User: The target is the uncharacterized HTH-type transcriptional regulator Mb1581 from Mycobacterium bovis.

Target sequence: MVGAVTQIADRPTDPSPWSPRETELLAVTLRLLQEHGYDRLTVDAVAASARASKATVYRRWPSKAELVLAAFIEGIRQVAVPPNTGNLRDDLLRLGELICREVGQHASTIRAVLVEVSRNPALNDVLQHQFVDHRKALIQYILQQAVDRGEISSAAISDELWDLLPGYLIFRSIIPNRPPTQDTVQALVDDVILPSLTRSTG

Starting minibinder: MSEEEFERELDRLGEEADREFDRLGLSEELRSGGLGELMHEADKTFIALGLSPDERFAALRAIQDEFFAAARAALQ

Folding the sequences together gives this model.
């Protein structure tokens, strides 16, 4: 774990796995997705807007679900820079705010994609390897910086704890009744995350 | 060829494919789950084998040509 975190910590922003042309296609997809929603988005519209053939799009992403998942992950990657304020609490609060904003803007799309992921193991692998791993790297960078500053011990970091903040906030964001608020983030950070990272046993 | 030239040639190949799908009246399923999936999986294999952009383009063009040759024969 430390070795992988150290390698990721040297690069606070992961490079895109996509070529410039692919990135352009994904950006068009994300824009049209925001304008029309998942159900109304078509590969035809993406191809037309990007001045590409449908064959070109399908060669890269053989289904609408694959195209949309790739676009969503790339969009998150381009705006999700890990906070580094010099203070663990502030970094966690800023990460929580980022998650709430980005996931909240796309909640209906995320729900639609999750339905497709549940039916398609290949999409689940993409979600796991590209989205979940990227999210883990962001929080691990924040926690490693706090260790380096002496705010917490590396021994206090567990695999279960790293995902508690983003995992809970994402879950709350996609349930269609009460999205998380700033108060939700603050309470989670102050009452659960920080005490767990700084508690003394005894 | 350069990666930029490769992408341009693939875009042009895709435009040819779209025109042929339209001309032959072939289904959207054949466009995506047929040729699209075939080209996607083939190119992943070509990259894993270390083929150059020139080799990859030539192979992808041949696959597309054969796909449409078979489609035209089936419509007879």
């Amino acid at each position: 774990m430390v070795g992988a975190v150290t390698q990721i910590a040297d690069r606070p922003t992961d490079p895109s796995p996509w070529s410039p042309r692919e990135t352009e296609l994904l950006a068009v997809t994300l824009r049209l997705l925001q304008e029309h929603g998942y159900d109304r988005l078509t590969v035809d519209a993406v191809a037309a807007s990007a001045r590409a053939s449908k064959a070109t799009v399908y060669r890269r992403w053989p289904s609408k679900a694959e195209l949309v998942l790739a676009a969503f992950i790339e969009g998150i990657r381009q705006v999700a820079v890990p906070p580094n304020t010099g203070n663990l609490r502030d970094d966690l609060l800023r990460l929580g705010e980022l998650i709430c904003r980005e996931v909240g803007q796309h909640a209906s799309t995320i729900r639609a994609v999750l339905v497709e992921v549940s039916r398609n193991p290949a999409l689940n692998d993409v979600l796991q390897h590209q989205f979940v791993d990227h999210r883990k790297a962001l929080i691990q960078y924040i926690l490693q910086q706090a260790v380096d500053r002496g705010e917490i011990s590396s021994a206090a970091i567990s695999d279960e704890l790293w995902d508690l903040l983003p995992g809970y906030l994402i879950f709350r964001s996609i349930i269609p009744n009460r999205p998380p608020t700033q108060d939700t983030v603050q309470a989670l950070v102050d009452d659960v995350i920080l005490p767990s990272l700084t508690r003394s046993t005894g | 060829m350069s990666e930029e030239e490769f992408e341009r040639e693939l875009d042009r190949l895709g435009e040819e494919a779209d025109r042929e799908f339209d001309r032959l009246g072939l289904s959207e399923e054949l466009r995506s789950g047929g040729l699209g999936e075939l080209m996607h999986e083939a190119d992943k294999t070509f990259i894993a084998l270390g083929l150059s952009p020139d080799e990859r383009f030539a192979a992808l063009r041949a696959i597309q040509d054969e796909f449409f040759a078979a489609a035209r024969a089936a419509l007879q």

Expert: All structures and binding outcomes here are computer predictions, not measurements.

User: The first mutant combines Glu7Val, Asp11Glu, His40Tyr and Gln64Met. The binder's Glu7 and Asp11 form salt bridges with target Arg60 and Arg21, respectively. Its His40 hydrogen-bonds to the backbone of target Arg59 and Arg60 and rests against Arg59 and Pro62, while its Gln64 has no steady contact. Do these changes make it more or less effective at binding?

Expert: Less effective, by prediction, so the starting design stays. The binder sits differently: its positions 7, 11 and 40 lose steady contact, and its Met64 lies against target Phe171. No single change can be blamed.

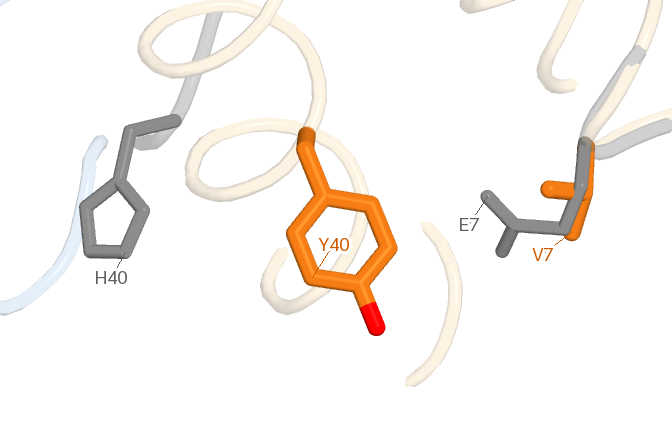
His40Tyr and Glu7Val, with the old binder laid onto the new pose, show old side chains in gray and new in orange; target residues, blue elsewhere, are too distant to draw. The close-ups each come from a single predicted structure, whose polar contacts are dashed; the description keeps to bonds found in a majority of the models.

User: Next come Glu7Thr, Asp11Tyr, Arg31Tyr and Met39Glu. Besides those two salt bridges, this involves binder Arg31, against target Lys54 and Tyr58, and binder Met39, against target Arg59. Would this mutant outcompete the starting design?

Expert: No, it is predicted to lose by a wide margin and is dropped. It has no reliable placement on the target. Removing two acids that pair with target arginines may contribute.

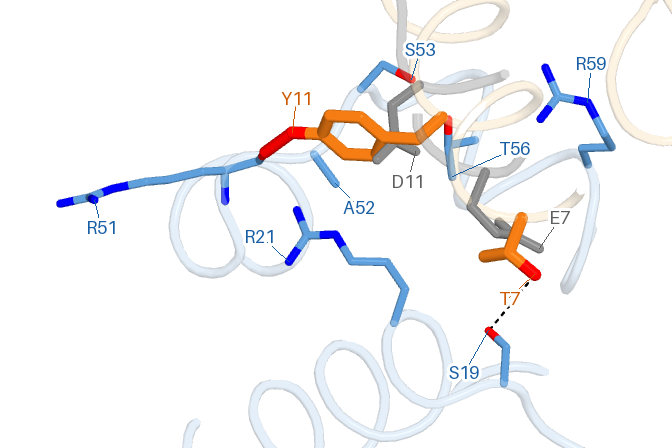
Asp11Tyr and Glu7Thr are shown with target residues including Arg21, Ser53, Thr56 and Arg59.

User: Ala70, in the binder's third helix, has no steady target contact. How does Ala70Arg affect binding?

Expert: It boosts predicted binding, making this the best design so far. The new arginine has no steady partner on the target either, so contacts don't explain the gain.

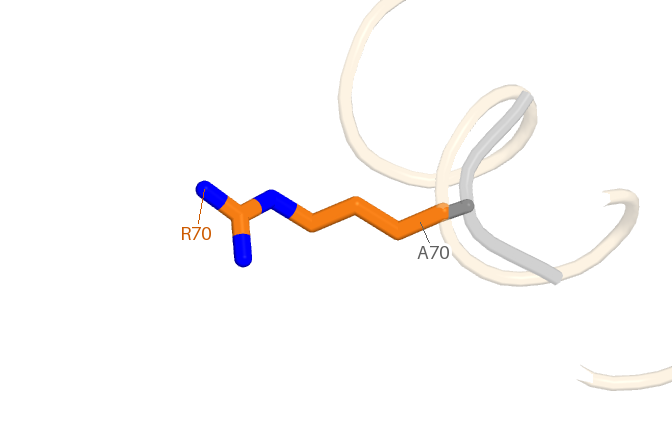
Ala70Arg is shown with no target residue near enough to draw.

User: Now consider Arg31Gln, Glu37Gln and Asp43Glu in the second helix. Binder Arg31 touches target Tyr58 and the similarly charged Lys54. Binder Glu37 touches target Pro62 near the acidic Glu66, and binder Asp43 grazes target Arg60. Should these go into affinity maturation?

Expert: Yes; predicted binding improves slightly, and all three are carried forward. Both glutamines preserve the packing, binder Gln31 adds a hydrogen bond to target Lys54, and binder Glu43 forms a salt bridge with target Arg59. Less charge repulsion and a longer acid could each help, though their effects aren't separated.

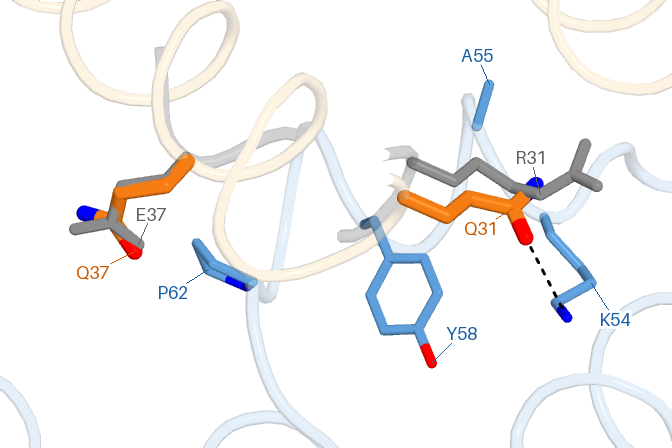
Arg31Gln and Glu37Gln are shown with target Lys54, Ala55, Tyr58 and Pro62.

User: In the first helix, binder Glu7 now pairs with target Arg59, binder Asp11 hydrogen-bonds to target Thr56, and binder Gly14 brushes target Ser53, Ala55 and Thr56. Do Glu7Tyr, Asp11Asn and Gly14Val make binding more or less effective?

Expert: Far less effective in the prediction, so they are discarded. No dependable bound arrangement emerges. Lost negative charge and crowding at binder position 14 are both possible causes.

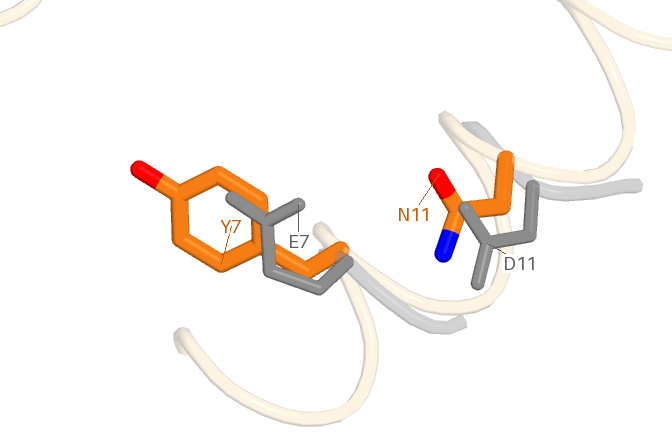
Asp11Asn and Glu7Tyr are shown with the old binder laid onto the new pose and no target residue within drawing range.

User: Take Glu7Leu, Gln31Val, Gln37Trp and His40Met. In order, the old residues contact the target at Arg59, at Lys54 and Tyr58, at Pro62, and at Pro62 plus the backbone of Arg59 and Arg60. Would this mutant outcompete the best design so far?

Expert: No, it is expected to fall far behind and is set aside. Its position on the target is uncertain. Trading several polar groups for hydrophobic ones probably sacrifices a salt bridge and hydrogen bonds together.

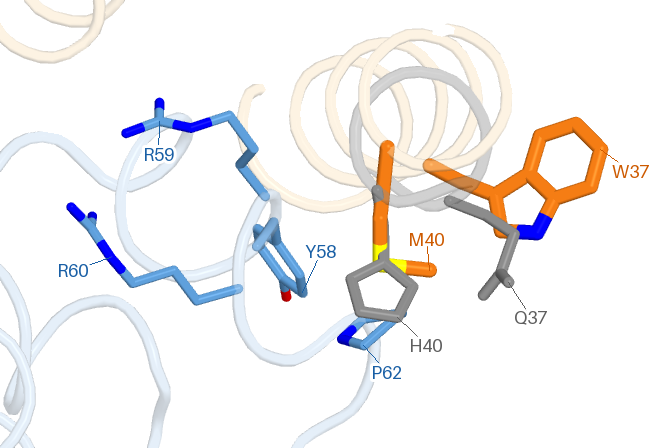
His40Met and Gln37Trp are shown with target Tyr58, Arg59, Arg60 and Pro62.

User: The next mutant has Phe6Leu, Asp11Glu, Gly33Gln and Leu60Met. The binder's Phe6 and Leu60 lack steady target contacts, its Asp11 hydrogen-bonds to target Thr56, and its Gly33 just reaches target Pro62. Briefly, what happens to binding?

Expert: Predicted binding rises slightly, and this becomes the best design so far. Binder Glu11 touches target Ala52 and hydrogen-bonds to Thr56 and to both the side chain and backbone of Ser53. Binder Gln33 hydrogen-bonds to the backbone of target Pro62, binder Met60 rests against target Arg59, and binder Leu6 has no steady contact. Longer reach may explain the gain, but the credit belongs to the set.

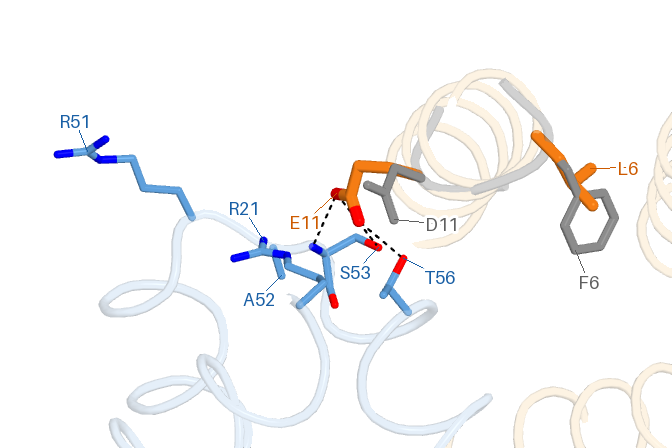
Asp11Glu and Phe6Leu are shown with target Arg21, Arg51, Ala52, Ser53 and Thr56.

User: What about Glu11Leu, Ser32Ala and Gly36Met? The binder's Glu11 makes those hydrogen bonds, its Ser32 lies against target Tyr58, and its Gly36 skims target Tyr58, Arg59 and Pro62. Do these belong in affinity maturation?

Expert: No; they severely undermine predicted binding, leaving no trustworthy model of the complex. Leucine's side chain cannot hydrogen-bond, and methionine may not fit where glycine sits. Either could contribute.

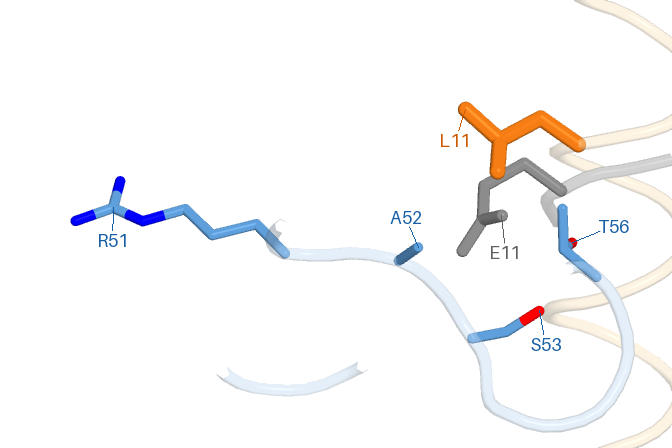
Glu11Leu is shown with target Arg51, Ala52, Ser53 and Thr56.

User: Binder Gly14 lightly contacts target Ser53, Ala55 and Thr56. Does Gly14Tyr alone make the binder more or less effective?

Expert: Predicted binding is far weaker, so glycine stays. The mutant cannot be placed with confidence. The helix probably passes too close to the target to fit a ring, which would also be consistent with the earlier loss involving Gly14Val.

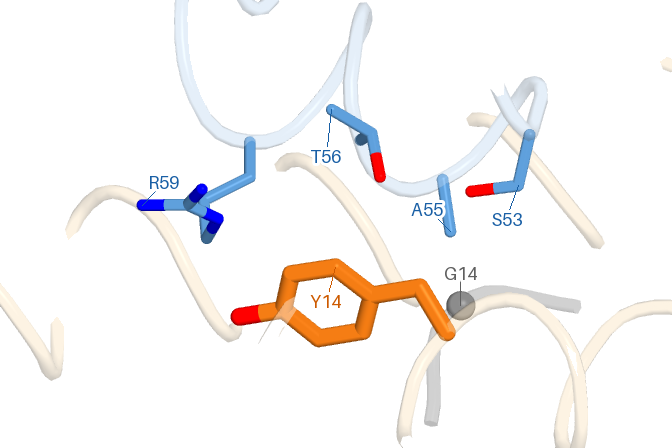
Gly14Tyr is shown with target Ser53, Ala55, Thr56 and Arg59.

User: Binder Gln33 hydrogen-bonds to the backbone of target Pro62. Would Gln33Arg outcompete the best design so far?

Expert: Plausibly not; they are predicted to be evenly matched, and glutamine stays. The arginine touches target Pro62, hydrogen-bonds to Ser63 and forms a salt bridge with Glu66. Meanwhile, binder Glu7 trades its salt bridge with target Arg60 for a hydrogen bond to target Ser19, and binder Glu43 loses packing against target Arg59. Gains and losses may cancel.

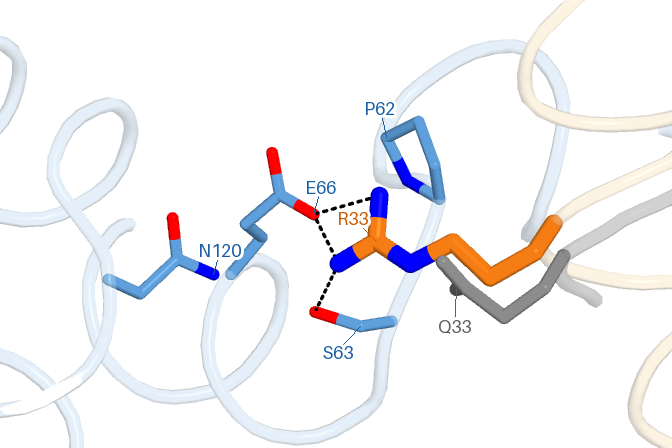
Gln33Arg is shown with target Pro62, Ser63, Glu66 and Asn120.

User: Consider Glu7Asp, Leu10Ala, Gln31Arg and Gln37Glu. Binder Glu7 pairs with target Arg59 and Arg60, and binder Leu10 leans on target Arg59. The two glutamines contact target Lys54, Tyr58 and Pro62 as before. In short, how does binding respond?

Expert: Predicted binding stays about level, and the changes aren't kept. Binder Asp7 retains the salt bridge to target Arg60, while binder Ala10 only grazes target Thr56 and Arg59. The restored Arg31 and Glu37 again sit near like charges on the target. This suggests those repulsions cost little and a shorter acid can serve at binder position 7, though the changes could offset one another.

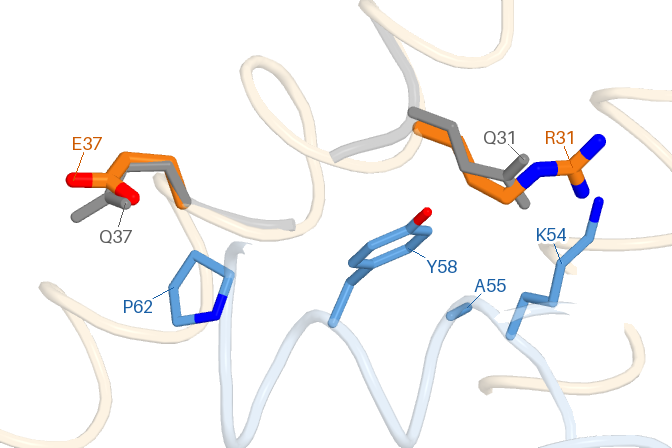
Gln31Arg and Gln37Glu are shown with target Lys54, Ala55, Tyr58 and Pro62.

User: Binder Gln31 lies against target Lys54 and Tyr58, hydrogen-bonding to the lysine. Should Gln31Trp go into affinity maturation?

Expert: It is optional; predicted binding seems unaffected, and glutamine is retained. Tryptophan covers target Lys54, Ala55 and Tyr58 without the hydrogen bond, while binder Glu28 and Ser32 lose their packing against that tyrosine. The ring appears to replace about as much as it displaces.

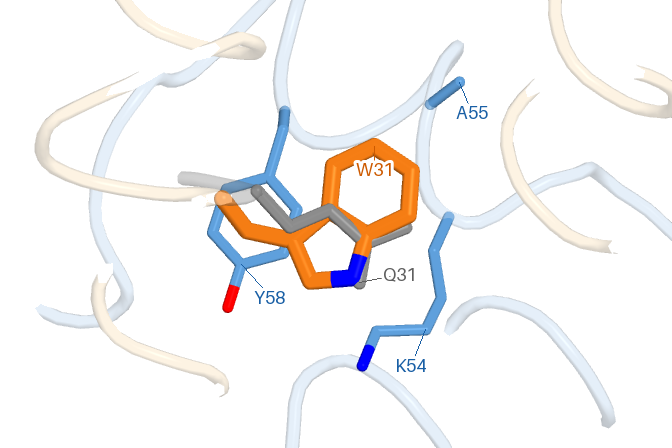
Gln31Trp is shown with target Lys54, Ala55 and Tyr58.

User: Binder Ser32 touches target Tyr58. Does Ser32Ile make binding more or less effective?

Expert: Neither; it is modelled as about equally effective, so serine stays. Isoleucine touches the same tyrosine, but target Lys54 loses its salt bridge with binder Glu28 and its hydrogen bond with binder Gln31. A more hydrophobic contact may just compensate.

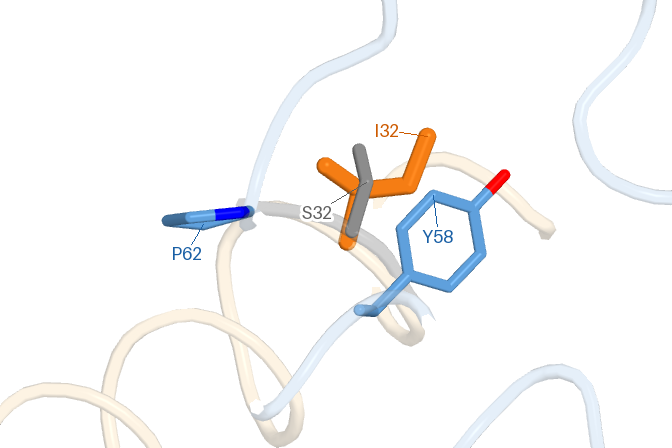
Ser32Ile is shown with target Tyr58 and Pro62.

User: Binder His40 hydrogen-bonds to the backbone of target Arg59 and Arg60 and sits against Arg59 and Pro62. Would His40Tyr alone outcompete the best design so far?

Expert: Probably not; the prediction is roughly a tie, and histidine remains. Tyrosine gives up those hydrogen bonds but lies against target Arg59, Arg60 and Pro62, so ring packing may be enough here. Elsewhere, binder Glu11 exchanges its bonds to target Ser53 for a salt bridge with target Arg21.

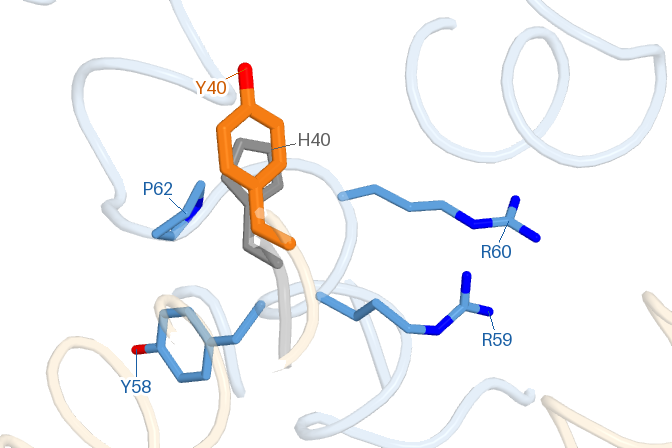
His40Tyr is shown with target Tyr58, Arg59, Arg60 and Pro62.

User: Which design is best overall?

Expert: The one carrying Phe6Leu, Asp11Glu, Arg31Gln, Gly33Gln, Glu37Gln, Asp43Glu, Leu60Met and Ala70Arg. It is predicted to bind far better than the start, with moderate confidence in its modelled interface.

Final sequence: MSEEELERELERLGEEADREFDRLGLSEELQSQGLGQLMHEAEKTFIALGLSPDERFAAMRAIQDEFFARARAALQ

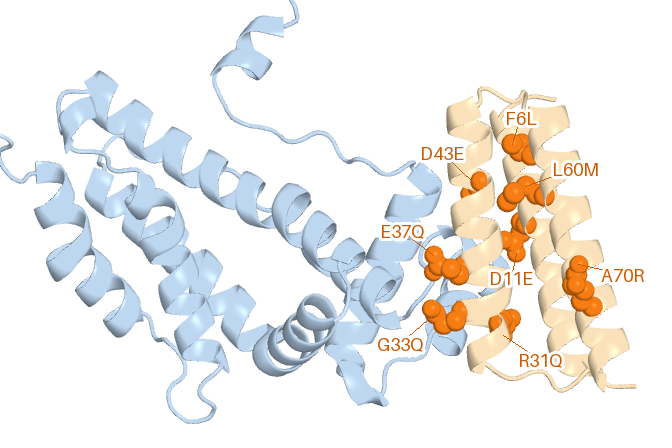
The whole final complex shows the target in pale blue and the binder in pale orange, with side chains that differ from the start as orange spheres.

User: What does this target want from a binder?

Expert: The predictions favor acidic and hydrogen-bonding side chains facing the target's positively charged stretch from Ala52 to Pro62. On the binder's first helix, that means an acid at position 7 for target Arg59 and Arg60, and glutamate at 11 for target Ser53 and Thr56. Binder position 14 seems to need very little bulk, with glycine favored. Binder Asp18 hydrogen-bonds to the target backbone at Lys54 and Ala55, and binder Glu28 engages target Lys54 and Tyr58, although no mutant tests either.

On the second helix, the favored design has glutamines at 31, 33 and 37, a histidine or tyrosine ring at 40, and glutamate at 43. That acid pairs with target Arg59, which binder Leu10, Met39 and Met60 also flank. Binder positions 31, 32 and 33 accept larger side chains, but without a predicted gain.

The predictions argue against bulk at binder position 14 and against stripping several acidic or polar contacts at once. Every mutant that removes the acid at binder position 7 or 11 fares worse, though always alongside other changes. They also favor arginine at binder position 70, a benefit that no direct contact explains.